# Antibody Fv variants against a DUF4398 domain-containing protein

Target, a DUF4398 domain-containing protein from Pseudonocardiaceae: MNSRSKSGREIRTLAQANELLGSQRPRQSAPLTEWLTFYRHSAAVYAEVAEIDRGHHHEALYWASRERARAEEIVSEIDRAKRNQAADLTQR

Starting Fv, with heavy and light chains each numbered sequentially: VH: QITLKESGPTLVKPTQTLTLTCTFSGFSLAKQMVFVSWIRQPPGKALEWLASINQDDTKFYNPSLKSRLTVTKDTSKNQVVLTMTNMDPVDTATYYCARIYMSSFAYWGQGTLVTVSS VL: DIQMTQSPSSLSTSVGDRVTITCRASQDISIYVAWYQQKPGKAPKLLIYDADDLKSGVASRFSGSGSGTDFTFTISSLQPEDVATYFCQQSFSGAPTFGQGTKLEIK

Structure prediction before any mutation:
């Protein structure tokens, strides 16, 4: 994923970031790894926009932090699933 | 089990500075990416968000109150501290600390009522 | 500042009835609404996040729906323990705001 729209334009405003990320949002049934990639990308886009769209600096920083937190929750879920799988294999 | 507990004075005089502490049990502020927020509720009125602080020490303040608020954290004590200057009787409220889950306030302290009067 | 307008402000209905509470946002907030239950003297309890996602451990009679500006919270069959005040909250912006609440009582 990148911070550009499909037309190749740089994202310069919070509204443009919201539109781009809305179009890139995975389907609800997507695997956790796809959601993790999306939330990490989303956090990076908002963090970058916070320094470009200074009129929305605080709000963009908040969204960047929110998307990082969602990514960390997914990391925890993936790690739990891996531990359960490893425990199954060692009991065989 | 995650718990949050607010502590601090229950009565302050007008113009004084309020300092409230939120103490966490059941997880570590040093080890986890968490958003912690302060929220107040005047008796019989809607909740009002005051401030938030995340793991990397980024701070967010309610714009209408920003000049009066400071939020900090002390990871060694597992605490988040709110300071609010120039208290006025309209600031009488129950003050909560809360932890965010999926952008919503999933874990709340019990709350502490702070009364501001002469 | 995103205003959340909640209706009704109070509601009295019977055990077993379906309860519907609405929130309207002053701008498009996508799906970013949460719903809380608050009993007297207690902190709020999160029931639903992202408009329709039920928090773990919350009874299945609670549900939410909506996107954009109009959001609905539903209790499919009211139970006596559901007497409380219910709030919506926009989780869209970095300055969250709350509805004024709906006080739910049993006839």
């Amino acid at each position: 994923m990148n911070s550009r729209s499909k037309s190749g334009r740089e994202i310069r405003t919070l509204a443009q970031a919201n539109e781009l990320l809305g179009s890139q949002r995975p389907r609800q049934s997507a695997p956790l790894t796809e959601w993790l990639t999306f939330y990490r990308h989303s956090a990076a886009v908002y963090a970058e926009v916070a320094e470009i769209d200074r009129g929305h600096h605080h709000e963009a920083l908040y969204w960047a932090s929110r998307e990082r937190a969602r990514a960390e929750e997914i990391v925890s879920e993936i790690d739990r699933a891996k531990r359960n799988q490893a425990a199954d294999l060692t009991q065989r | 089990q995650i718990t949050l507990k607010e502590s601090g004075p229950t009565l302050v005089k007008p113009t004084q500075t309020l300092t409230l502490t939120c103490t966490f049990s059941g997880f570590s502020l040093a080890k986890q990416m968490v958003f912690v927020s302060w929220i107040r509720q005047p008796p019989g009125k809607a909740l009002e968000w005051l401030a938030s602080i995340n793991q990397d020490d980024t701070k967010f303040y309610n714009p209408s109150l920003k000049s009066r608020l400071t939020v900090t954290k002390d990871t060694s004590k597992n605490q988040v501290v709110l300071t609010m200057t120039n208290m006025d009787p309209v600031d009488t409220a129950t003050y909560y600390c809360a932890r965010i889950y999926m952008s919503s306030f999933a874990y709340w302290g019990q709350g502490t009522l702070v009364t501001v009067s002469s | 500042d995103i205003q959340m307008t909640q209706s009704p402000s109070s509601l009295s209905t019977s055990v077993g009835d379906r309860v519907t509470i609405t929130c309207r946002a002053s701008q498009d907030i996508s799906i970013y609404v949460a719903w809380y239950q608050q009993k007297p003297g207690k902190a709020p309890k999160l029931l639903i996040y992202d408009a329709d996602d039920l928090k773990s451990g919350v009874a299945s009679r609670f549900s939410g729906s909506g996107s954009g500006t109009d959001f609905t919270f539903t209790i499919s069959s009211l139970q006596p323990e559901d007497v409380a005040t219910y709030f919506c909250q926009q989780s869209f912006s970095g300055a969250p705001t709350f509805g004024q609440g709906t006080k739910l009582e049993i006839k």

All structures and binding effects described here are predicted by computation, not measured.

1. Light S91→E changes a CDR-L3 serine that makes a backbone hydrogen bond to target R66. The mutant is a poorer predicted binder than the starting design, which remains the current lead. No reliable complex is modelled, so there are no contacts to explain why an acid near this arginine does not help here.

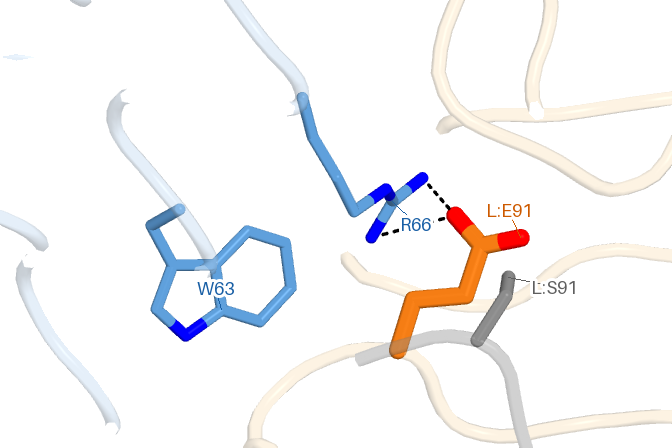
Light S91→E beside target W63 and R66, with the old side chain in gray, the new one in orange and target residues in blue. Throughout, dashed lines are the polar contacts of just the one model drawn; a bond that most other predictions lack is treated as absent in the text.

2. Heavy S103→Y and light S91→L enlarge two serines. Heavy S103, in CDR-H3, lies against target R66 and hydrogen-bonds to target R70, while light S91 has its backbone bond to R66. Computed binding goes down, and the Fv cannot be placed with confidence. Losing a small polar partner for the arginines may contribute, but the two effects cannot be separated.

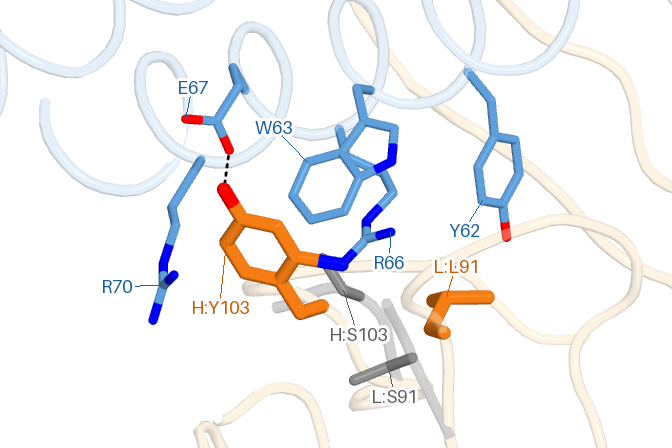
Heavy S103→Y and light S91→L among target Y62, W63, R66, E67 and R70.

3. Heavy N54→E replaces a CDR-H2 residue hydrogen-bonded to target S65, and heavy Y101→K replaces a CDR-H3 ring resting on target E73. This pair is a poorer predicted binder than the current lead and gives no dependable structure. Lysine could in principle pair with E73, but any such attraction appears insufficient to offset the changes.

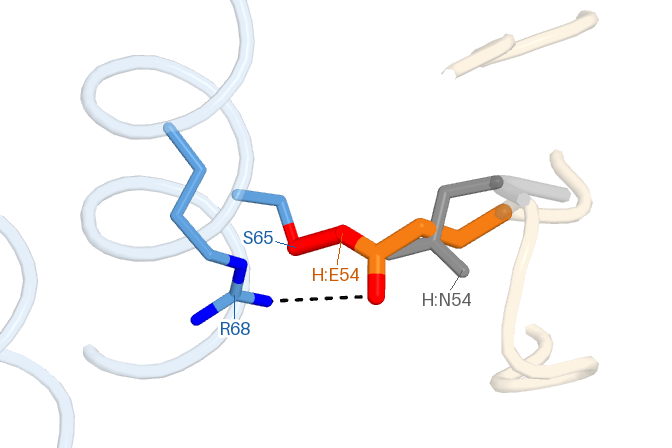
Heavy N54→E near target S65 and R68.

4. Heavy M33→D is combined with heavy N54→T. The CDR-H1 methionine leans on target E72, and the asparagine bonds to target S65. Computed binding drops, so neither substitution is kept. The binding mode is uncertain, although an aspartate facing E72 would plausibly be repelled.

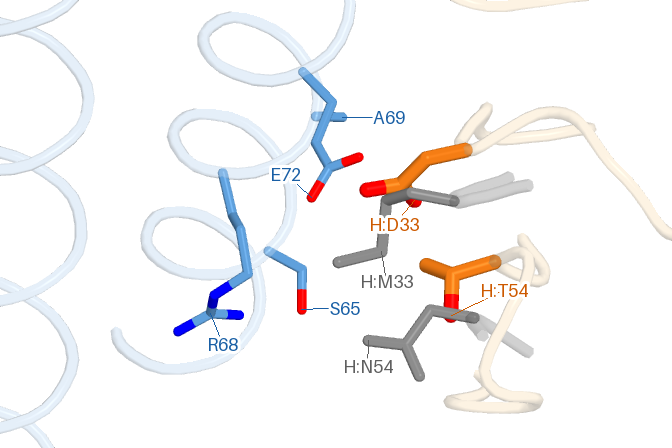
Heavy M33→D and N54→T with target S65, R68, A69 and E72.

5. Heavy M102→Y and light D50→W put aromatic rings around target R70. Heavy M102 contacts target R70 and E73 and makes a backbone hydrogen bond to R70, while light D50, in CDR-L2, forms a salt bridge with the same arginine. The result is a poorer predicted binder with no trustworthy pose. Tryptophan cannot supply the lost negative charge, and the rings may crowd the site.

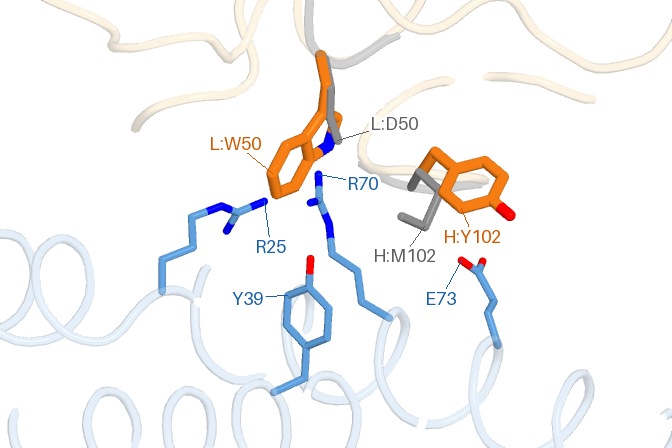
Heavy M102→Y and light D50→W laid onto the earlier design's pose, with target R25, Y39, R70 and E73.

6. Heavy T58→Y is paired with light S91→E. The CDR-H2 threonine has no consistent target contact, and the serine has its backbone bond to target R66. Computed binding goes up, and this mutant becomes the current lead. Heavy Y58 reaches target L61, while light E91 keeps the backbone bond and adds salt bridges to target R66 and R70. Since the glutamate alone is unfavorable in mutant 1, the tyrosine makes the difference here, perhaps by covering the nonpolar leucine and steadying the complex.

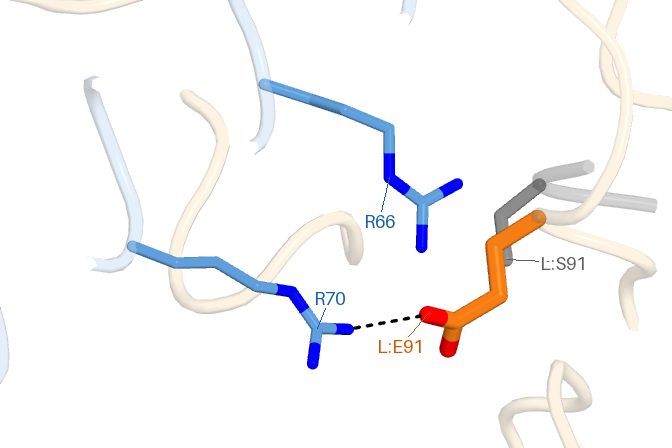
Light S91→E with target R66 and R70.

7. Heavy Y101→N exchanges the ring lying on target E73 for a short amide. Against the current lead, computed binding goes down sharply, and no convincing complex emerges. This single substitution shows that the tyrosine matters to the prediction, probably because its broad face supplies packing that asparagine cannot.

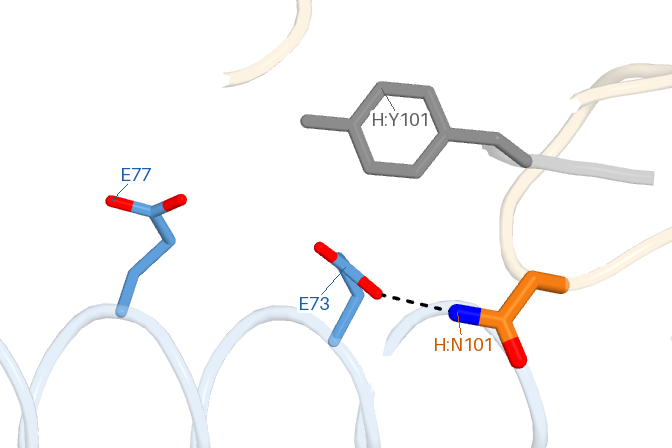
Heavy Y101→N near target E73 and E77.

8. Heavy I100→S shrinks a CDR-H3 residue that only grazes target E73. The mutant is a far better predicted binder and takes over as the current lead. Serine has the same marginal contact with E73, so direct interactions do not explain the gain. A small polar side chain may let the loop present heavy Y101, M102 and S103 more favorably.

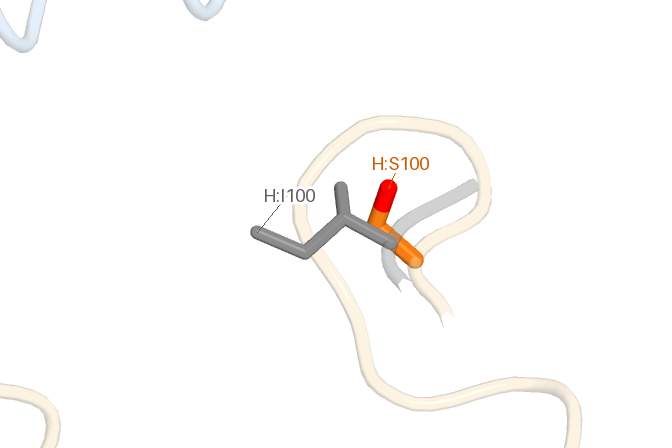
Heavy I100→S, with no target residue close enough to be drawn.

9. Heavy M33→A, heavy Q55→R and light E91→D are made together. In the current lead, heavy M33 touches target R68 and E72, heavy Q55 hydrogen-bonds to the backbone of target S65, and light E91 has a backbone bond to target R66 and a salt bridge to target R70. Computed binding goes down. The alanine retains both contacts and adds a backbone bond to E72. Heavy R55 pairs with E72 but sits near the like charge of R68. Light D91 makes its salt bridge with R66 instead and adds a backbone bond to target Y62. Elsewhere, heavy S103 gains a hydrogen bond to R66 and heavy F35 loses its packing against Y62. Repulsion and lost aromatic contact may outweigh the new bonds.

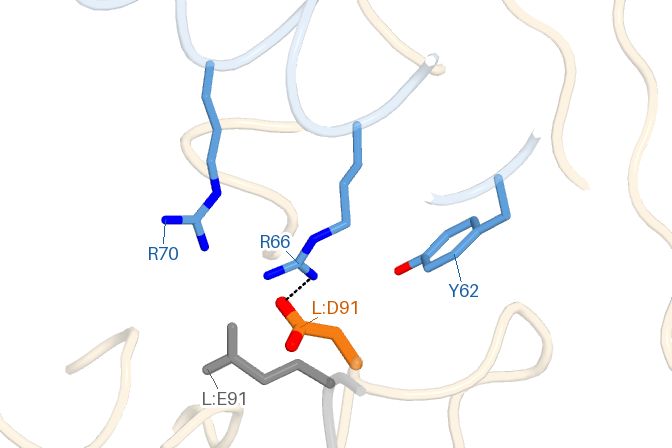
Light E91→D with target Y62, R66 and R70.

10. Heavy F35→R, D56→Y and S103→R alter all three heavy-chain CDRs. F35 sits against target Y62, S65 and R66, D56 forms a salt bridge with target R68, and S103 hydrogen-bonds to target R70. The combination is a poorer predicted binder and docks differently. Heavy R35 retains only Y62, heavy Y56 touches target L61 and bonds to S65, and heavy R103 contacts target W63 while bonding to target N18 and Y46. Adding arginines and removing an acid probably suits this arginine-rich surface badly.

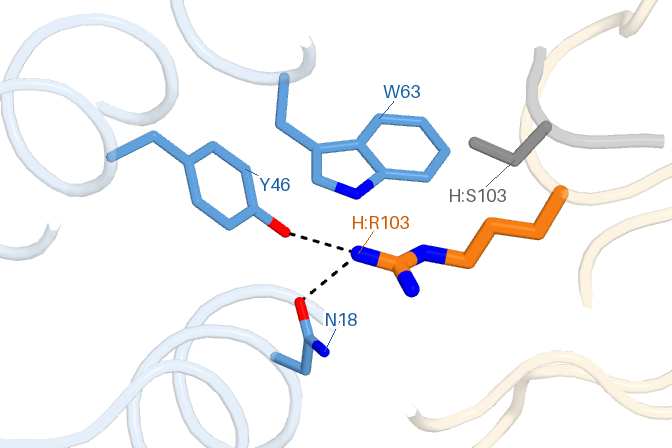
Heavy S103→R with the old binder laid onto the new pose, showing target N18, Y46 and W63.

11. Light E91→T removes the acid that pairs with target R70 and makes a backbone bond to target R66. Computed binding is essentially unchanged, and the current lead stays. Threonine preserves the backbone bond without the salt bridge, and light F92 loses its backbone bond to target W63. The charge at light 91 therefore seems dispensable in this background.

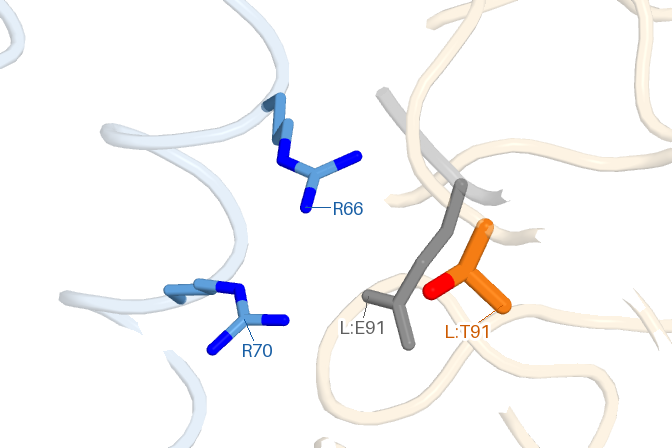
Light E91→T beside target R66 and R70.

12. Light Y32→M replaces a CDR-L1 ring that rests against target W63. This mutant is a far poorer predicted binder. Methionine still reaches W63, but the backbone bond from light F92 to that tryptophan disappears. Mutant 11 loses the same bond without evident cost, so the likelier cause is that a flexible chain cannot reproduce the shape and packing of tyrosine.

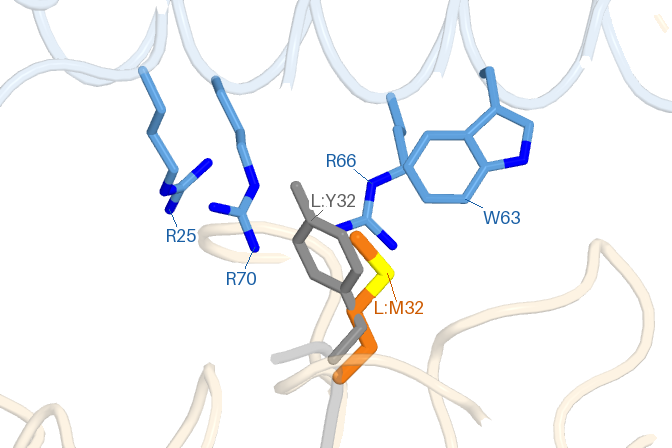
Light Y32→M among target R25, W63, R66 and R70.

13. Light E91→T, F92→Y and G94→Y rework CDR-L3. E91 bonds to target R66 and R70, F92 has packing and a backbone bond with target W63, and G94 just brushes target Y62. Computed binding stays about level, and none is carried forward. Light T91 keeps only the backbone bond to R66, light Y92 reproduces the phenylalanine's contacts, and light Y94 lies against target H58 and Y62. The substitutions may each be near neutral, or their effects may cancel.

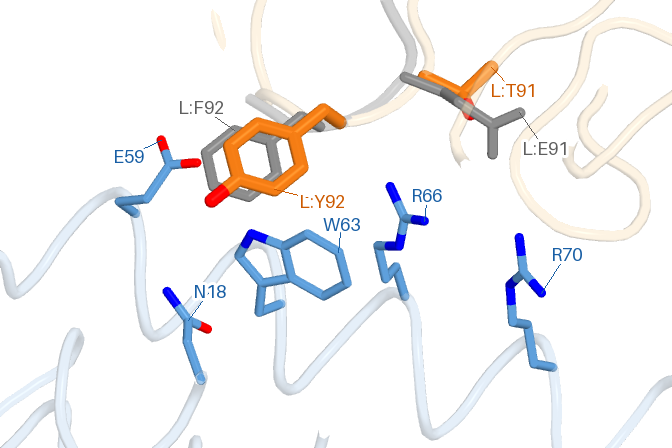
Light F92→Y and E91→T with target N18, E59, W63, R66 and R70.

14. Heavy F60→I and Y101→R accompany light G94→D. Heavy F60 contacts target H58 and Y62, heavy Y101 contacts target E73, and the glycine scarcely meets Y62. Computed binding falls steeply, leaving no well-defined complex. Removing heavy Y101 could be enough, as in mutant 7, although the other substitutions may add to the loss. As in mutant 3, a positive charge at that position brings no evident rescue.

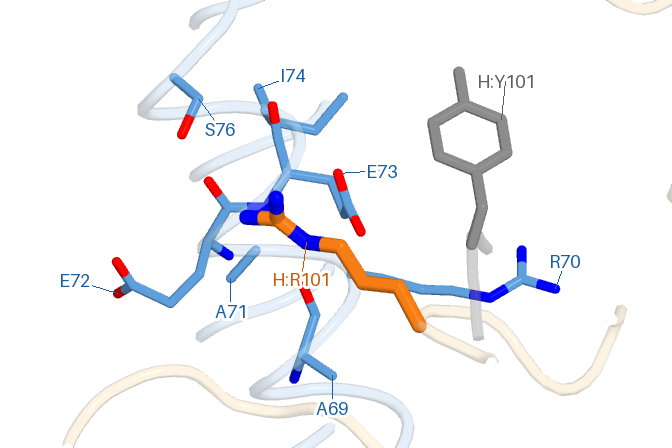
Heavy Y101→R laid onto the earlier design's pose, near target A69, R70, E72, E73 and S76.

15. Heavy Y58→F, heavy Y101→S and light Y32→F replace tyrosines that touch target L61, E73 and W63, respectively. The mutant is a much poorer predicted binder than the current lead, and its placement is unresolved. The phenylalanines keep their rings, which makes the serine the main suspect, though a role for either missing hydroxyl cannot be excluded.

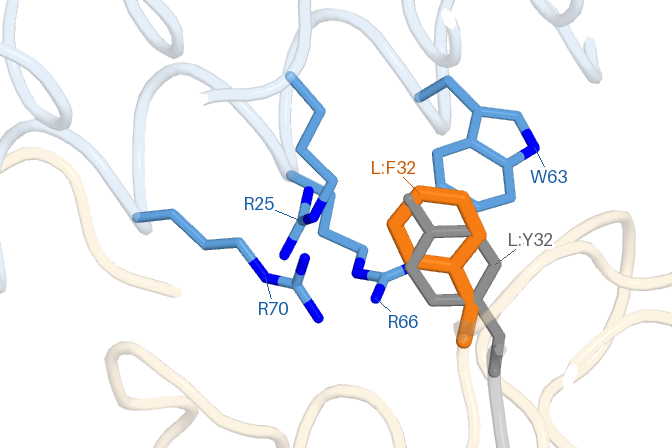
Light Y32→F with target R25, W63, R66 and R70.

16. Light E91→L, G94→Y and P96→S all fall in CDR-L3. E91 has its backbone bond to target R66 and salt bridge to target R70, G94 skims target Y62, and P96 makes no lasting contact. Computed binding goes up, and the mutant becomes the current lead. Light L91 makes backbone bonds to Y62 and R66, light Y94 packs against target E59 and Y62 with a backbone bond to E59, and light S96 still has no steady partner. Light S93 trades a backbone bond to Y62 for a hydrogen bond to E59, heavy N54 gains packing against target S65, and heavy S103 gains a bond to R66. The loop may settle differently as a whole. No single substitution can be credited, and light Y94 also appears in mutant 13 without a net gain.

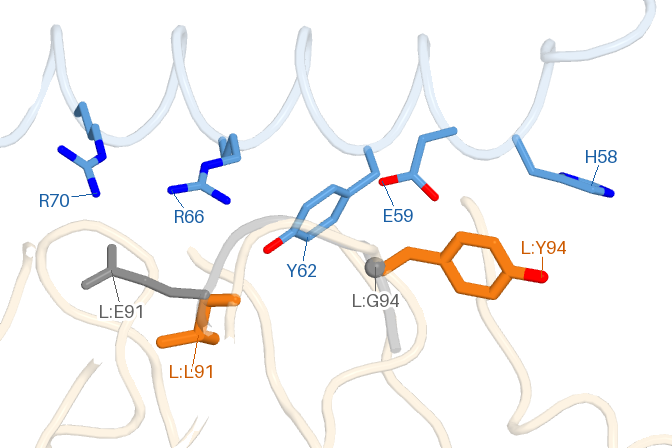
Light E91→L and G94→Y with target H58, E59, Y62, R66 and R70.

Mutant 16 ranks highest overall and is a far better predicted binder than the starting design, with a confidently modelled interface. It carries heavy T58→Y and I100→S, together with light S91→L, G94→Y and P96→S.

Final Fv: VH: QITLKESGPTLVKPTQTLTLTCTFSGFSLAKQMVFVSWIRQPPGKALEWLASINQDDYKFYNPSLKSRLTVTKDTSKNQVVLTMTNMDPVDTATYYCARSYMSSFAYWGQGTLVTVSS VL: DIQMTQSPSSLSTSVGDRVTITCRASQDISIYVAWYQQKPGKAPKLLIYDADDLKSGVASRFSGSGSGTDFTFTISSLQPEDVATYFCQQLFSYASTFGQGTKLEIK

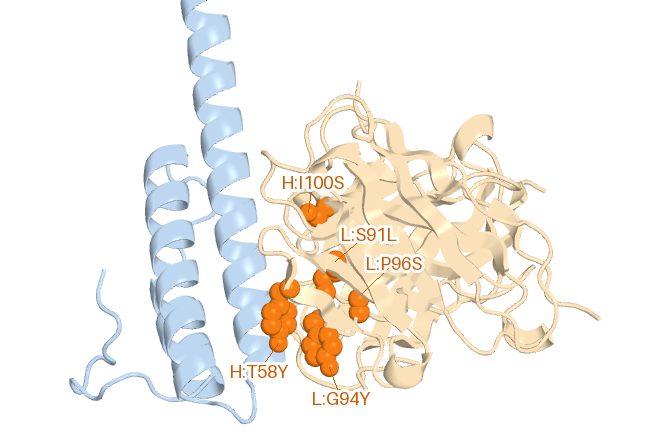
The whole final complex, with the target in pale blue, the binder in pale orange and side chains that differ from the start as orange spheres.

On this largely helical site, the predictions favor aromatic packing supported by well-placed polar groups. The clearest preferences are tyrosine at heavy 101, against target E73, and at light 32, against target W63 and R25. Heavy F35, Y58 and F60 and light F92 and Y94 add rings around target H58, L61, Y62 and W63. Target R66, R68 and R70 are met by the acids at light 50 and heavy 56, the serine at heavy 103 and the methionines at heavy 33 and 102, although these binder positions are varied only in combinations.

The predictions also favor serine over isoleucine at heavy 100, despite its minimal contact. Light 91 bonds through its backbone and, in a suitable background, accepts glutamate, threonine or leucine. The changes to avoid are removing the rings at heavy 101 or light 32 and, on the weaker evidence of combined substitutions, adding positive charge near the target's arginines or replacing their small polar partners with bulky side chains.